Minibinder design against DenA endonuclease II

The target was the viral protein DenA endonuclease II.

Target sequence: MSDLTKFGFKKMCDLSLDKEGKIDRSFVKPKQMTFVLYAFVVNGVVHYIGKTNDLWKRFDTYRNSKNWKNAFVSNQIKTDLLEKTIAKTGVELYVKECPTFFIGSNSKAITVTSMHLEEPKVIKHFNPEWNKHYAKYQRAVPKSY

Starting binder sequence: MEKLVTKEQVEKAIERVEKTNPLSEEKRKEVREVFEKMIGHPVDDAELYLEDNPDILAYEVAEQLMKILN

Backbone model:
């Protein structure tokens, strides 16, 4: 766990399911945590590294993607594994806010964030089991319906 | 209500990538296949999908894709 701290991650919560069995997202509000890396930790081991422009919106996706008729199969598999792991073993959520700047004039301000550079480096460092697992499904993805 | 990726968004994203980032024929083909797979999917689902495909979404390509989707 000290390695996540060296990358600037902080524990945000223990993930849980609500009474409907869906991933609870009440730990965060819309636009509260933006341009972040997030990590799923299971029994002290980093299992997954991801990124998002809005943490609430990302967990809304995790919560709802299984109900979308046209969701990617890989995302459905990811959500199912996360739900099952929360219920059986527990999952800690760590989050790192990436340096982000809004540069330029008010009418043409652009966003500069390190998020897209940091994510692959963190993934390479931890080589997380779930990132490797999901990459296999991405290369052989069936057409969505 | 989820917002869906459209053909117009995909065509614009492909145009941006090919215009500004010369890619090998093999990588160009991979990028096009990923973009075309996203048509008709919820935008938020496509963002999560792109996160899990690091071999296709090298930093430079991922930045172009994320600009189109966000």

The structures and effects on binding described here are computed, so they are plausible estimates rather than measurements.

Round 1. N53R replaced the binder's Asn53, a loop residue that only grazed the target's Gln138. The variant came out far behind the parent (the best design so far, here the starting one) in the prediction. It had no reliable placement on the target, so its contacts could not be read. A long, positive arginine may have been hard to accommodate there.

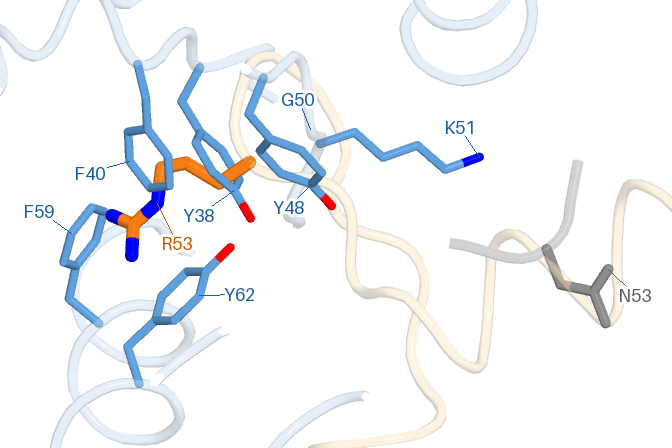
N53R overlaid on the parent's pose near target Tyr38, Tyr48 and Lys51, with the old side chain gray, the new one orange and target residues blue. These views use one predicted model apiece and draw its polar contacts as dashes; the discussion ignores those that don't recur across predictions.

Round 2. A46Q lengthened Ala46, in the binder's third helix, which lightly brushed target Phe72. The prediction put it behind the parent. No dependable binding position emerged, possibly because the site had little room for more than a methyl group.

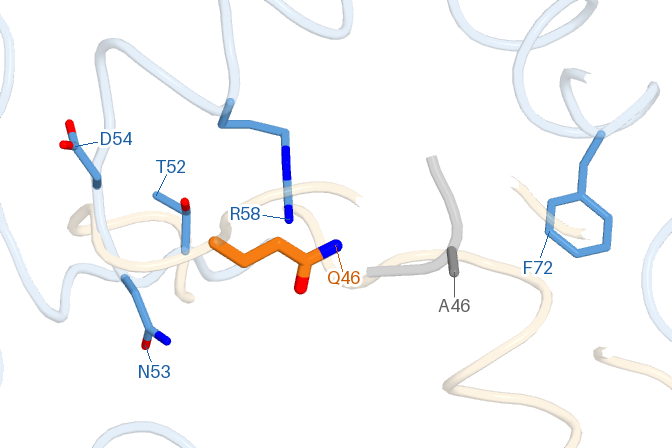
A46Q overlaid on the parent's pose, with target Asn53, Arg58 and Phe72.

Round 3. A46W/M66T changed the same alanine beside target Phe72, along with Met66, which had no lasting target contact from the fourth helix. This pair finished far behind in the prediction, with its placement uncertain. Crowding by tryptophan would fit the glutamine result, but threonine, a poor helix former, could also have contributed.

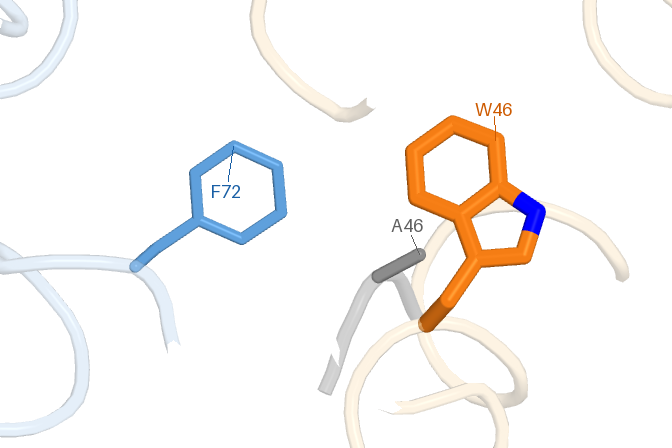
A46W overlaid on the parent's pose, with target Phe72.

Round 4. H41R/D44N altered two interface residues. The binder's His41, in a loop, hydrogen-bonded to the backbone of target Asn70 and rested on Phe72, while Asp44, in the third helix, formed a salt bridge with target Lys57. The variant fell far behind in the prediction and had no settled pose. Neutral asparagine cannot form that salt bridge, a plausible cost, although the two substitutions were not separated.

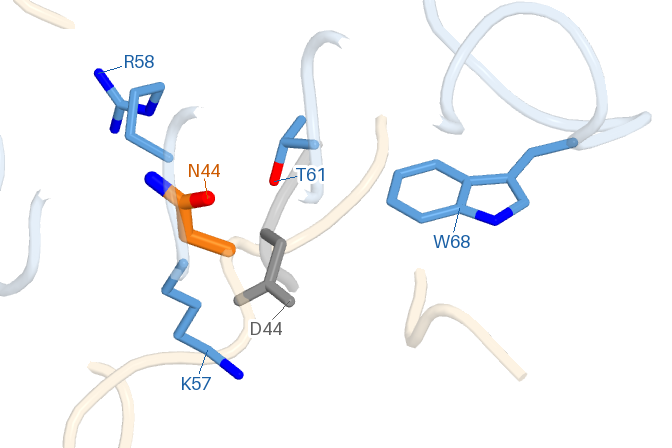
D44N overlaid on the parent's pose, with target Lys57, Arg58, Thr61 and Trp68.

Round 5. E63D shortened Glu63, which lay against target His116 from the binder's fourth helix. In the prediction it trailed the parent by a wide margin, and its position on the target was unresolved. Aspartate keeps the charge, so its shorter reach or weaker preference for helices may have been responsible.

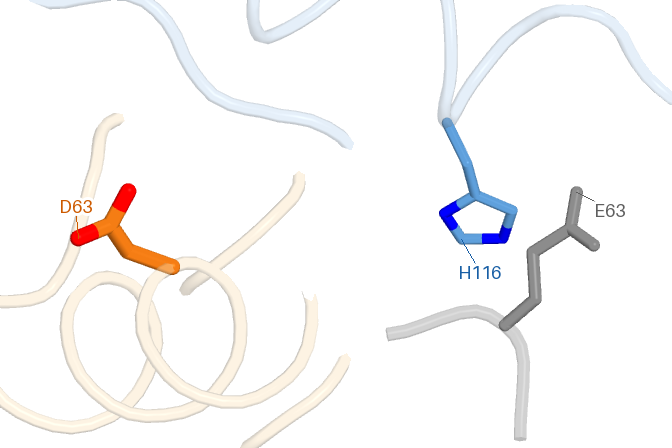
E63D overlaid on the parent's pose, with target His116.

Round 6. H41K put lysine in place of the histidine that met target Asn70 and Phe72. It came out far behind in the prediction, without a credible pose. Lysine lacks a flat group bearing hydrogen-bond donors, which may be what let histidine lie on Phe72 while bonding to the neighboring backbone.

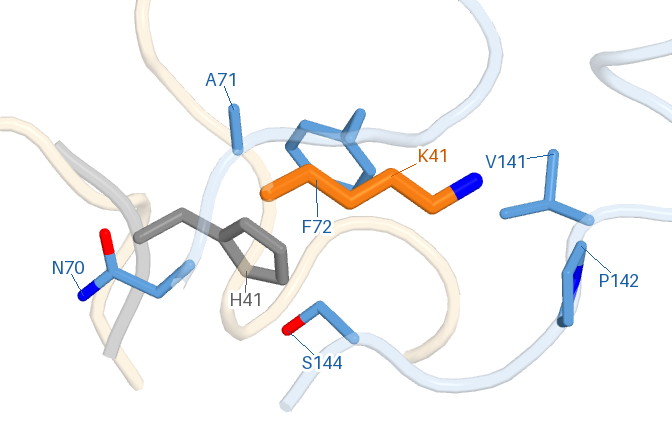
H41K overlaid on the parent's pose, with target Asn70, Ala71 and Phe72.

Round 7. N21M/E30I made two binder positions hydrophobic, Asn21 in a loop and Glu30 in the second helix, neither in steady contact with the target. The prediction left the variant far behind. It could not be placed with confidence, and the parent's contacts did not explain why.

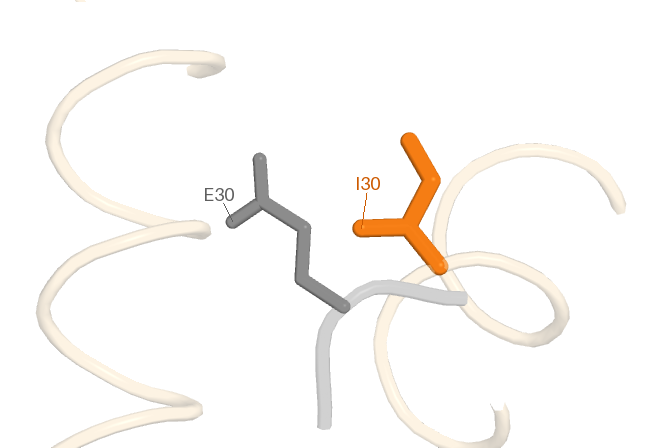
E30I overlaid on the parent's pose, with no target residue near enough to draw.

Round 8. Y49N replaced Tyr49, in the binder's third helix, which lay against target Phe72 and Gln138 and made a backbone hydrogen bond to the latter. The result was far behind the parent in the prediction. No reliable pose remained, perhaps because a small amide could not cover the surface that the tyrosine had.

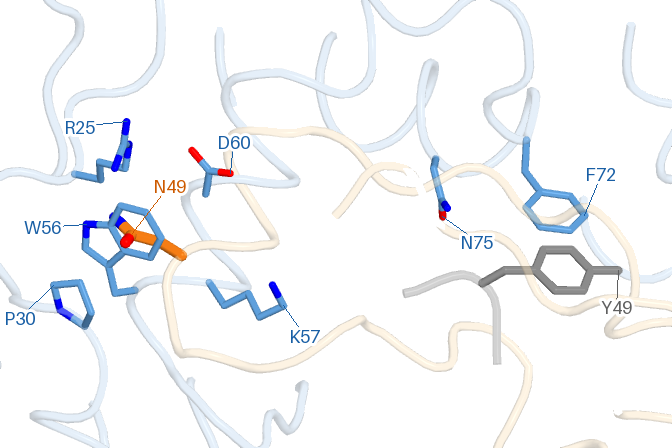
Y49N overlaid on the parent's pose, with target Lys57, Phe72 and Asn75.

Round 9. L48I/Y49Q changed that tyrosine together with Leu48, which nestled among target Arg58, Thr61, Tyr62, Asn75 and Lys78. Together they landed far behind in the prediction, with no clear binding position. Either the missing ring or isoleucine's branching close to the helix backbone could have upset the fit.

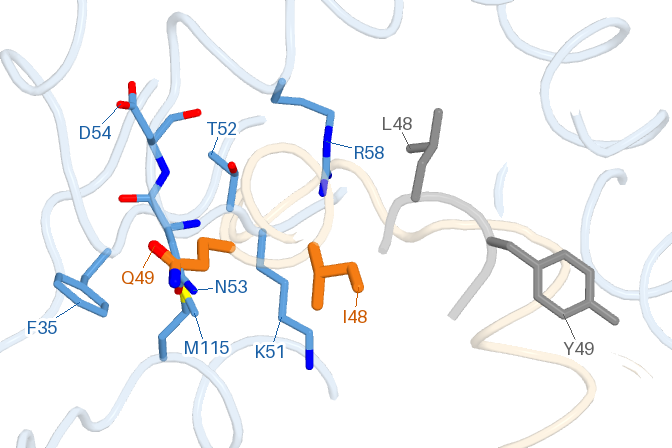
L48I/Y49Q overlaid on the parent's pose, with target Lys51, Asn53 and Arg58.

Round 10. K37Q/E51G replaced Lys37, which skimmed target Phe72 and Val141 from the second helix, and Glu51 in the third. The glutamate formed a salt bridge with target Arg58 and hydrogen bonds to Tyr38, Tyr48 and the Lys51 backbone, though it sat near the like-charged Glu119. This variant came out far behind in the prediction and lacked a trustworthy pose. Glycine offers none of those side-chain bonds and loosens helices, making it the likelier cause, but it was not tested alone.

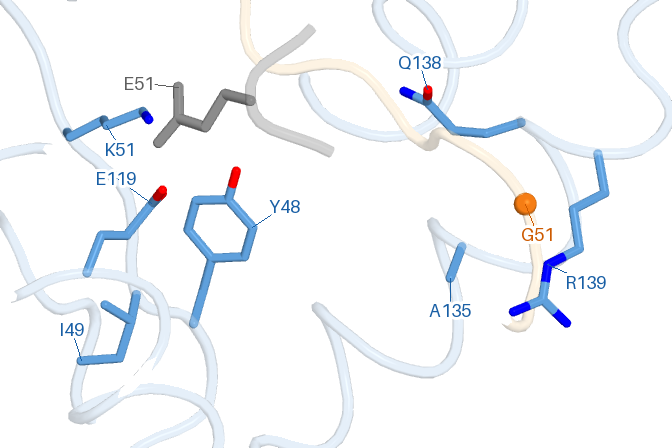
E51G overlaid on the parent's pose, with target Tyr48, Lys51 and Glu119.

Round 11. N21F/Y49F put phenylalanine at the binder's Asn21, which had no steady target contact, and at Tyr49, which met target Phe72 and Gln138. The parent stayed far ahead in the prediction, and the variant's placement was doubtful. The ring at 49 was preserved, so the missing hydroxyl, the new hydrophobic residue at 21, or both may have mattered.

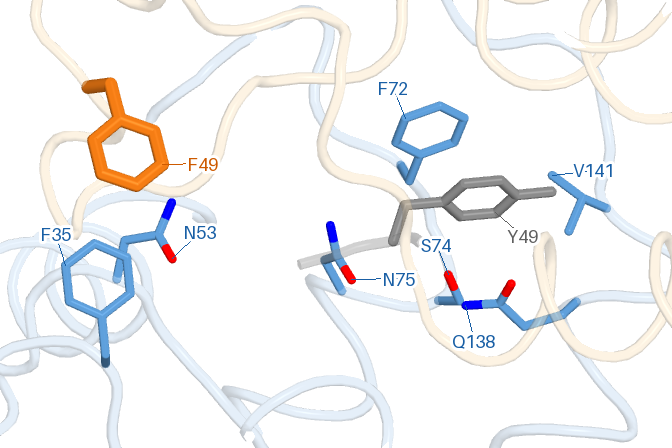
Y49F overlaid on the parent's pose, with target Phe72, Asn75 and Gln138.

Round 12. H41Y/Y49L changed two binder residues that leaned on target Phe72, the histidine also bonding to Asn70 and the tyrosine to Gln138. The prediction placed the pair far behind, with no convincing pose. Reshaping both contacts may have spoiled the fit around Phe72, though neither substitution could be singled out.

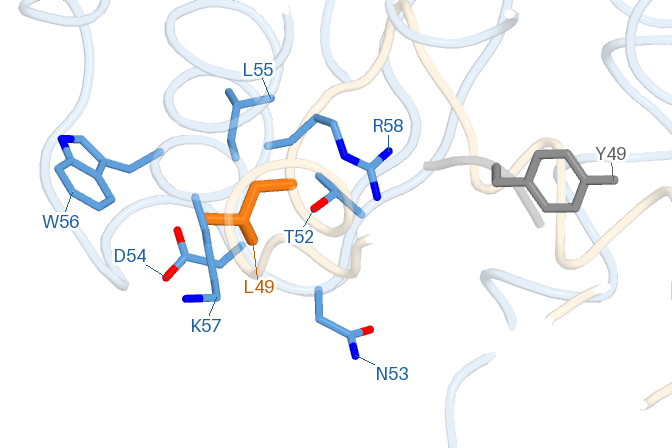
Y49L overlaid on the parent's pose, with target Asp54, Lys57 and Arg58.

Round 13. H41W enlarged the binder's ring beside target Asn70 and Phe72. It ended far behind the parent in the prediction, and no pose was well supported. Tryptophan is flat and can donate a hydrogen bond, but its rigid bulk may have kept that donor from the Asn70 backbone.

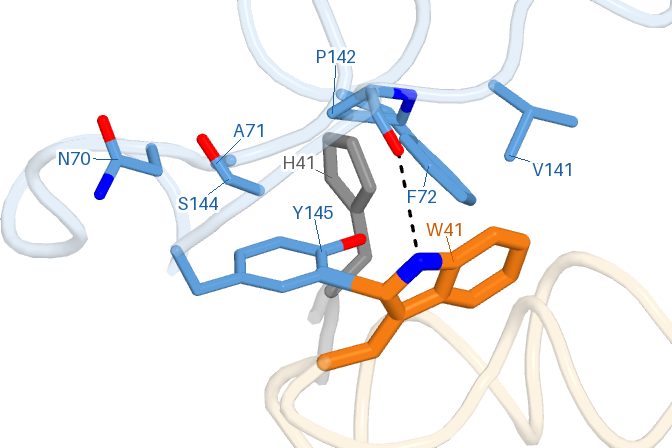
H41W, with target Asn70, Phe72, Val141 and Tyr145.

Round 14. H41R/L48A replaced the histidine at target Asn70 and Phe72 and the leucine among target Arg58, Thr61, Tyr62, Asn75 and Lys78. The variant came out far ahead in the prediction and became the parent. Arg41 kept the bond to the Asn70 backbone and lay against both Asn70 and Phe72, while Ala48 touched only Arg58 and Thr61. The binder shifted, bringing its Met38 onto target Phe72 and its Asp44 against target Asp60, with a backbone hydrogen bond to Thr61. Its Pro42 left target Asn70, and its Glu51 lost the bonds to target Tyr38 and Tyr48. Alanine may have let the helix settle differently on this largely polar patch, with arginine's flat, flexible end preserving the loop contact. Neither was tested alone, and H41R had fallen far behind when paired with D44N.

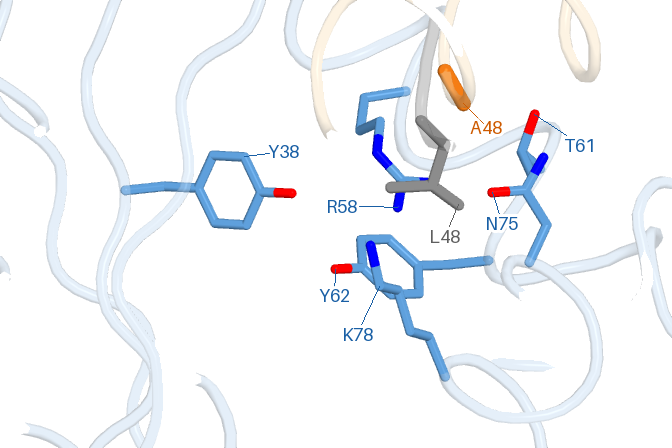
L48A, with target Arg58, Thr61, Tyr62, Asn75 and Lys78.

Round 15. A58P changed a binder loop residue with no steady target contact. The prediction put it ahead, and it was carried forward with H41R/L48A. Pro58 made no lasting contact either, and a backbone hydrogen bond between binder Glu51 and target Lys51 disappeared. The contacts did not explain the gain, though proline may have stiffened the loop leading into the fourth helix.

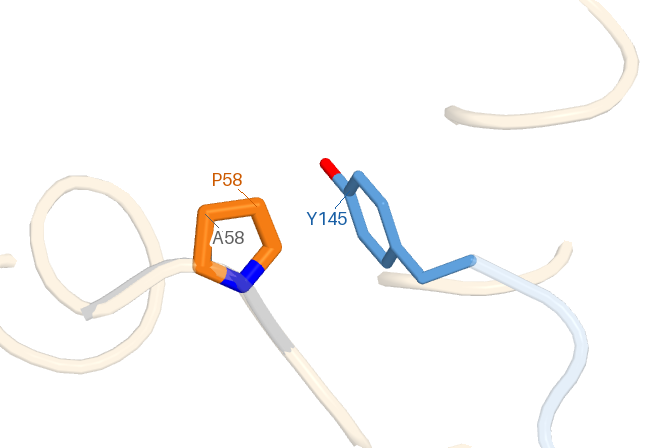
A58P, with target Tyr145.

Round 16. Y59L/E63Q altered the binder's fourth helix, where Tyr59 rested on target His116 and Glu63 now only grazed target Thr111. The pair came out behind the parent in the prediction. Gln63 gained a hydrogen bond to the Thr111 backbone, but Leu59 hardly reached His116, and the binder's Asn53 lost its hydrogen bond to target Gln138. Those losses may have outweighed the new bond, although the substitutions were not separated.

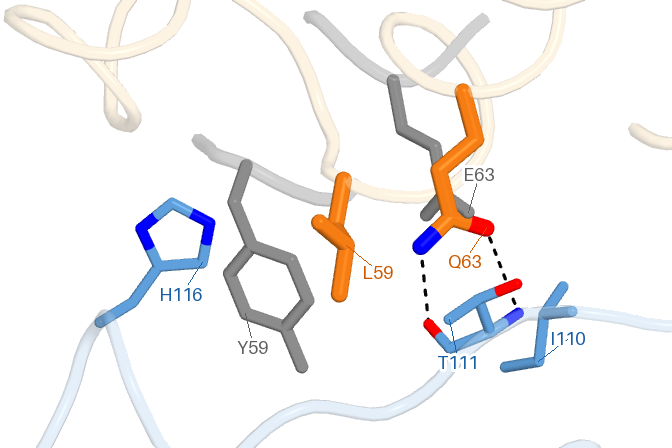
Y59L/E63Q, with target Ile110, Thr111 and His116.

Round 17. D45N neutralized Asp45 in the binder's third helix. It had fitted against target Trp68, Ala71 and Asn75, hydrogen-bonded to Asn75 and the Phe72 backbone, and made backbone hydrogen bonds to Thr61 and Asn75. In the prediction the variant dropped far behind. Asn45 still touched Trp68 and Ala71 and kept the Phe72 bond, now also leaning on that residue, but lost its bonds to Thr61 and Asn75. Binder Asp44 traded target Asp60 and Thr61 for Trp68, binder Ala48 left target Arg58, and binder Tyr49 and Asn53 made new contacts with target Gln138. The site probably favored a carboxylate, which accepts hydrogen bonds at both oxygens, whereas asparagine swaps one oxygen for a donor.

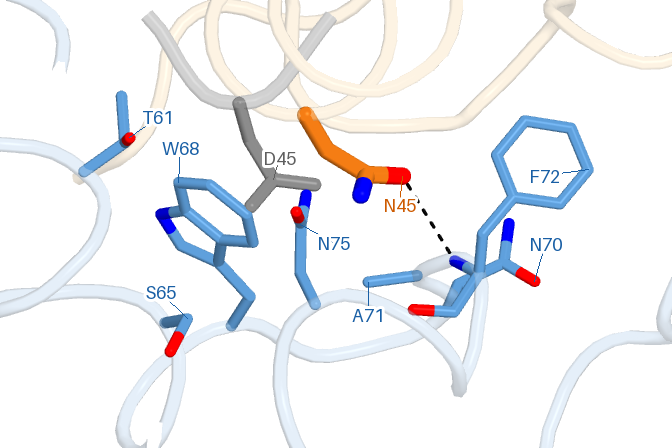
D45N, with target Thr61, Trp68, Ala71, Phe72 and Asn75.

The best design was the round 15 variant, H41R/L48A/A58P. It came out far ahead of the starting binder in the prediction, with a confidently modelled interface.

Final binder sequence: MEKLVTKEQVEKAIERVEKTNPLSEEKRKEVREVFEKMIGRPVDDAEAYLEDNPDILPYEVAEQLMKILN

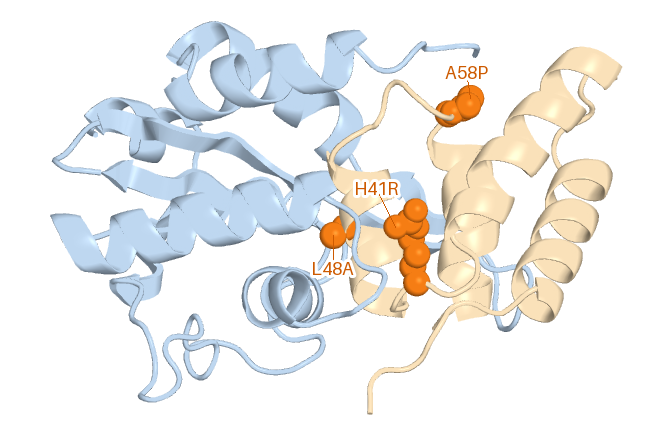
The final complex, with the target pale blue, the binder pale orange and the side chains that differ from the start as orange spheres.

The predictions favored an interface carried by the binder's third helix and the loop before it. Against the target stretch from Trp68 to Asn75, they favored aspartate at binder position 45, tyrosine at 49 on Phe72, and a flat hydrogen-bond donor at 41 for the Asn70 backbone. The best combination paired arginine at 41 with a small alanine at 48, facing target Arg58 and Thr61. Acidic binder residues suited the target's positive charges, with Asp44 and Glu47 meeting Lys57, and Asp52 meeting Arg58 and Lys78. At the edge, the preferred design kept Tyr59 on target His116 and had proline at 58.

The predictions weighed against asparagine at binder position 45 or 49, lysine or tryptophan at 41, glutamine at 46, arginine at 53 and aspartate at 63. Removing the acid at 44 or 51 also looked unfavorable, although those changes were tested only in pairs.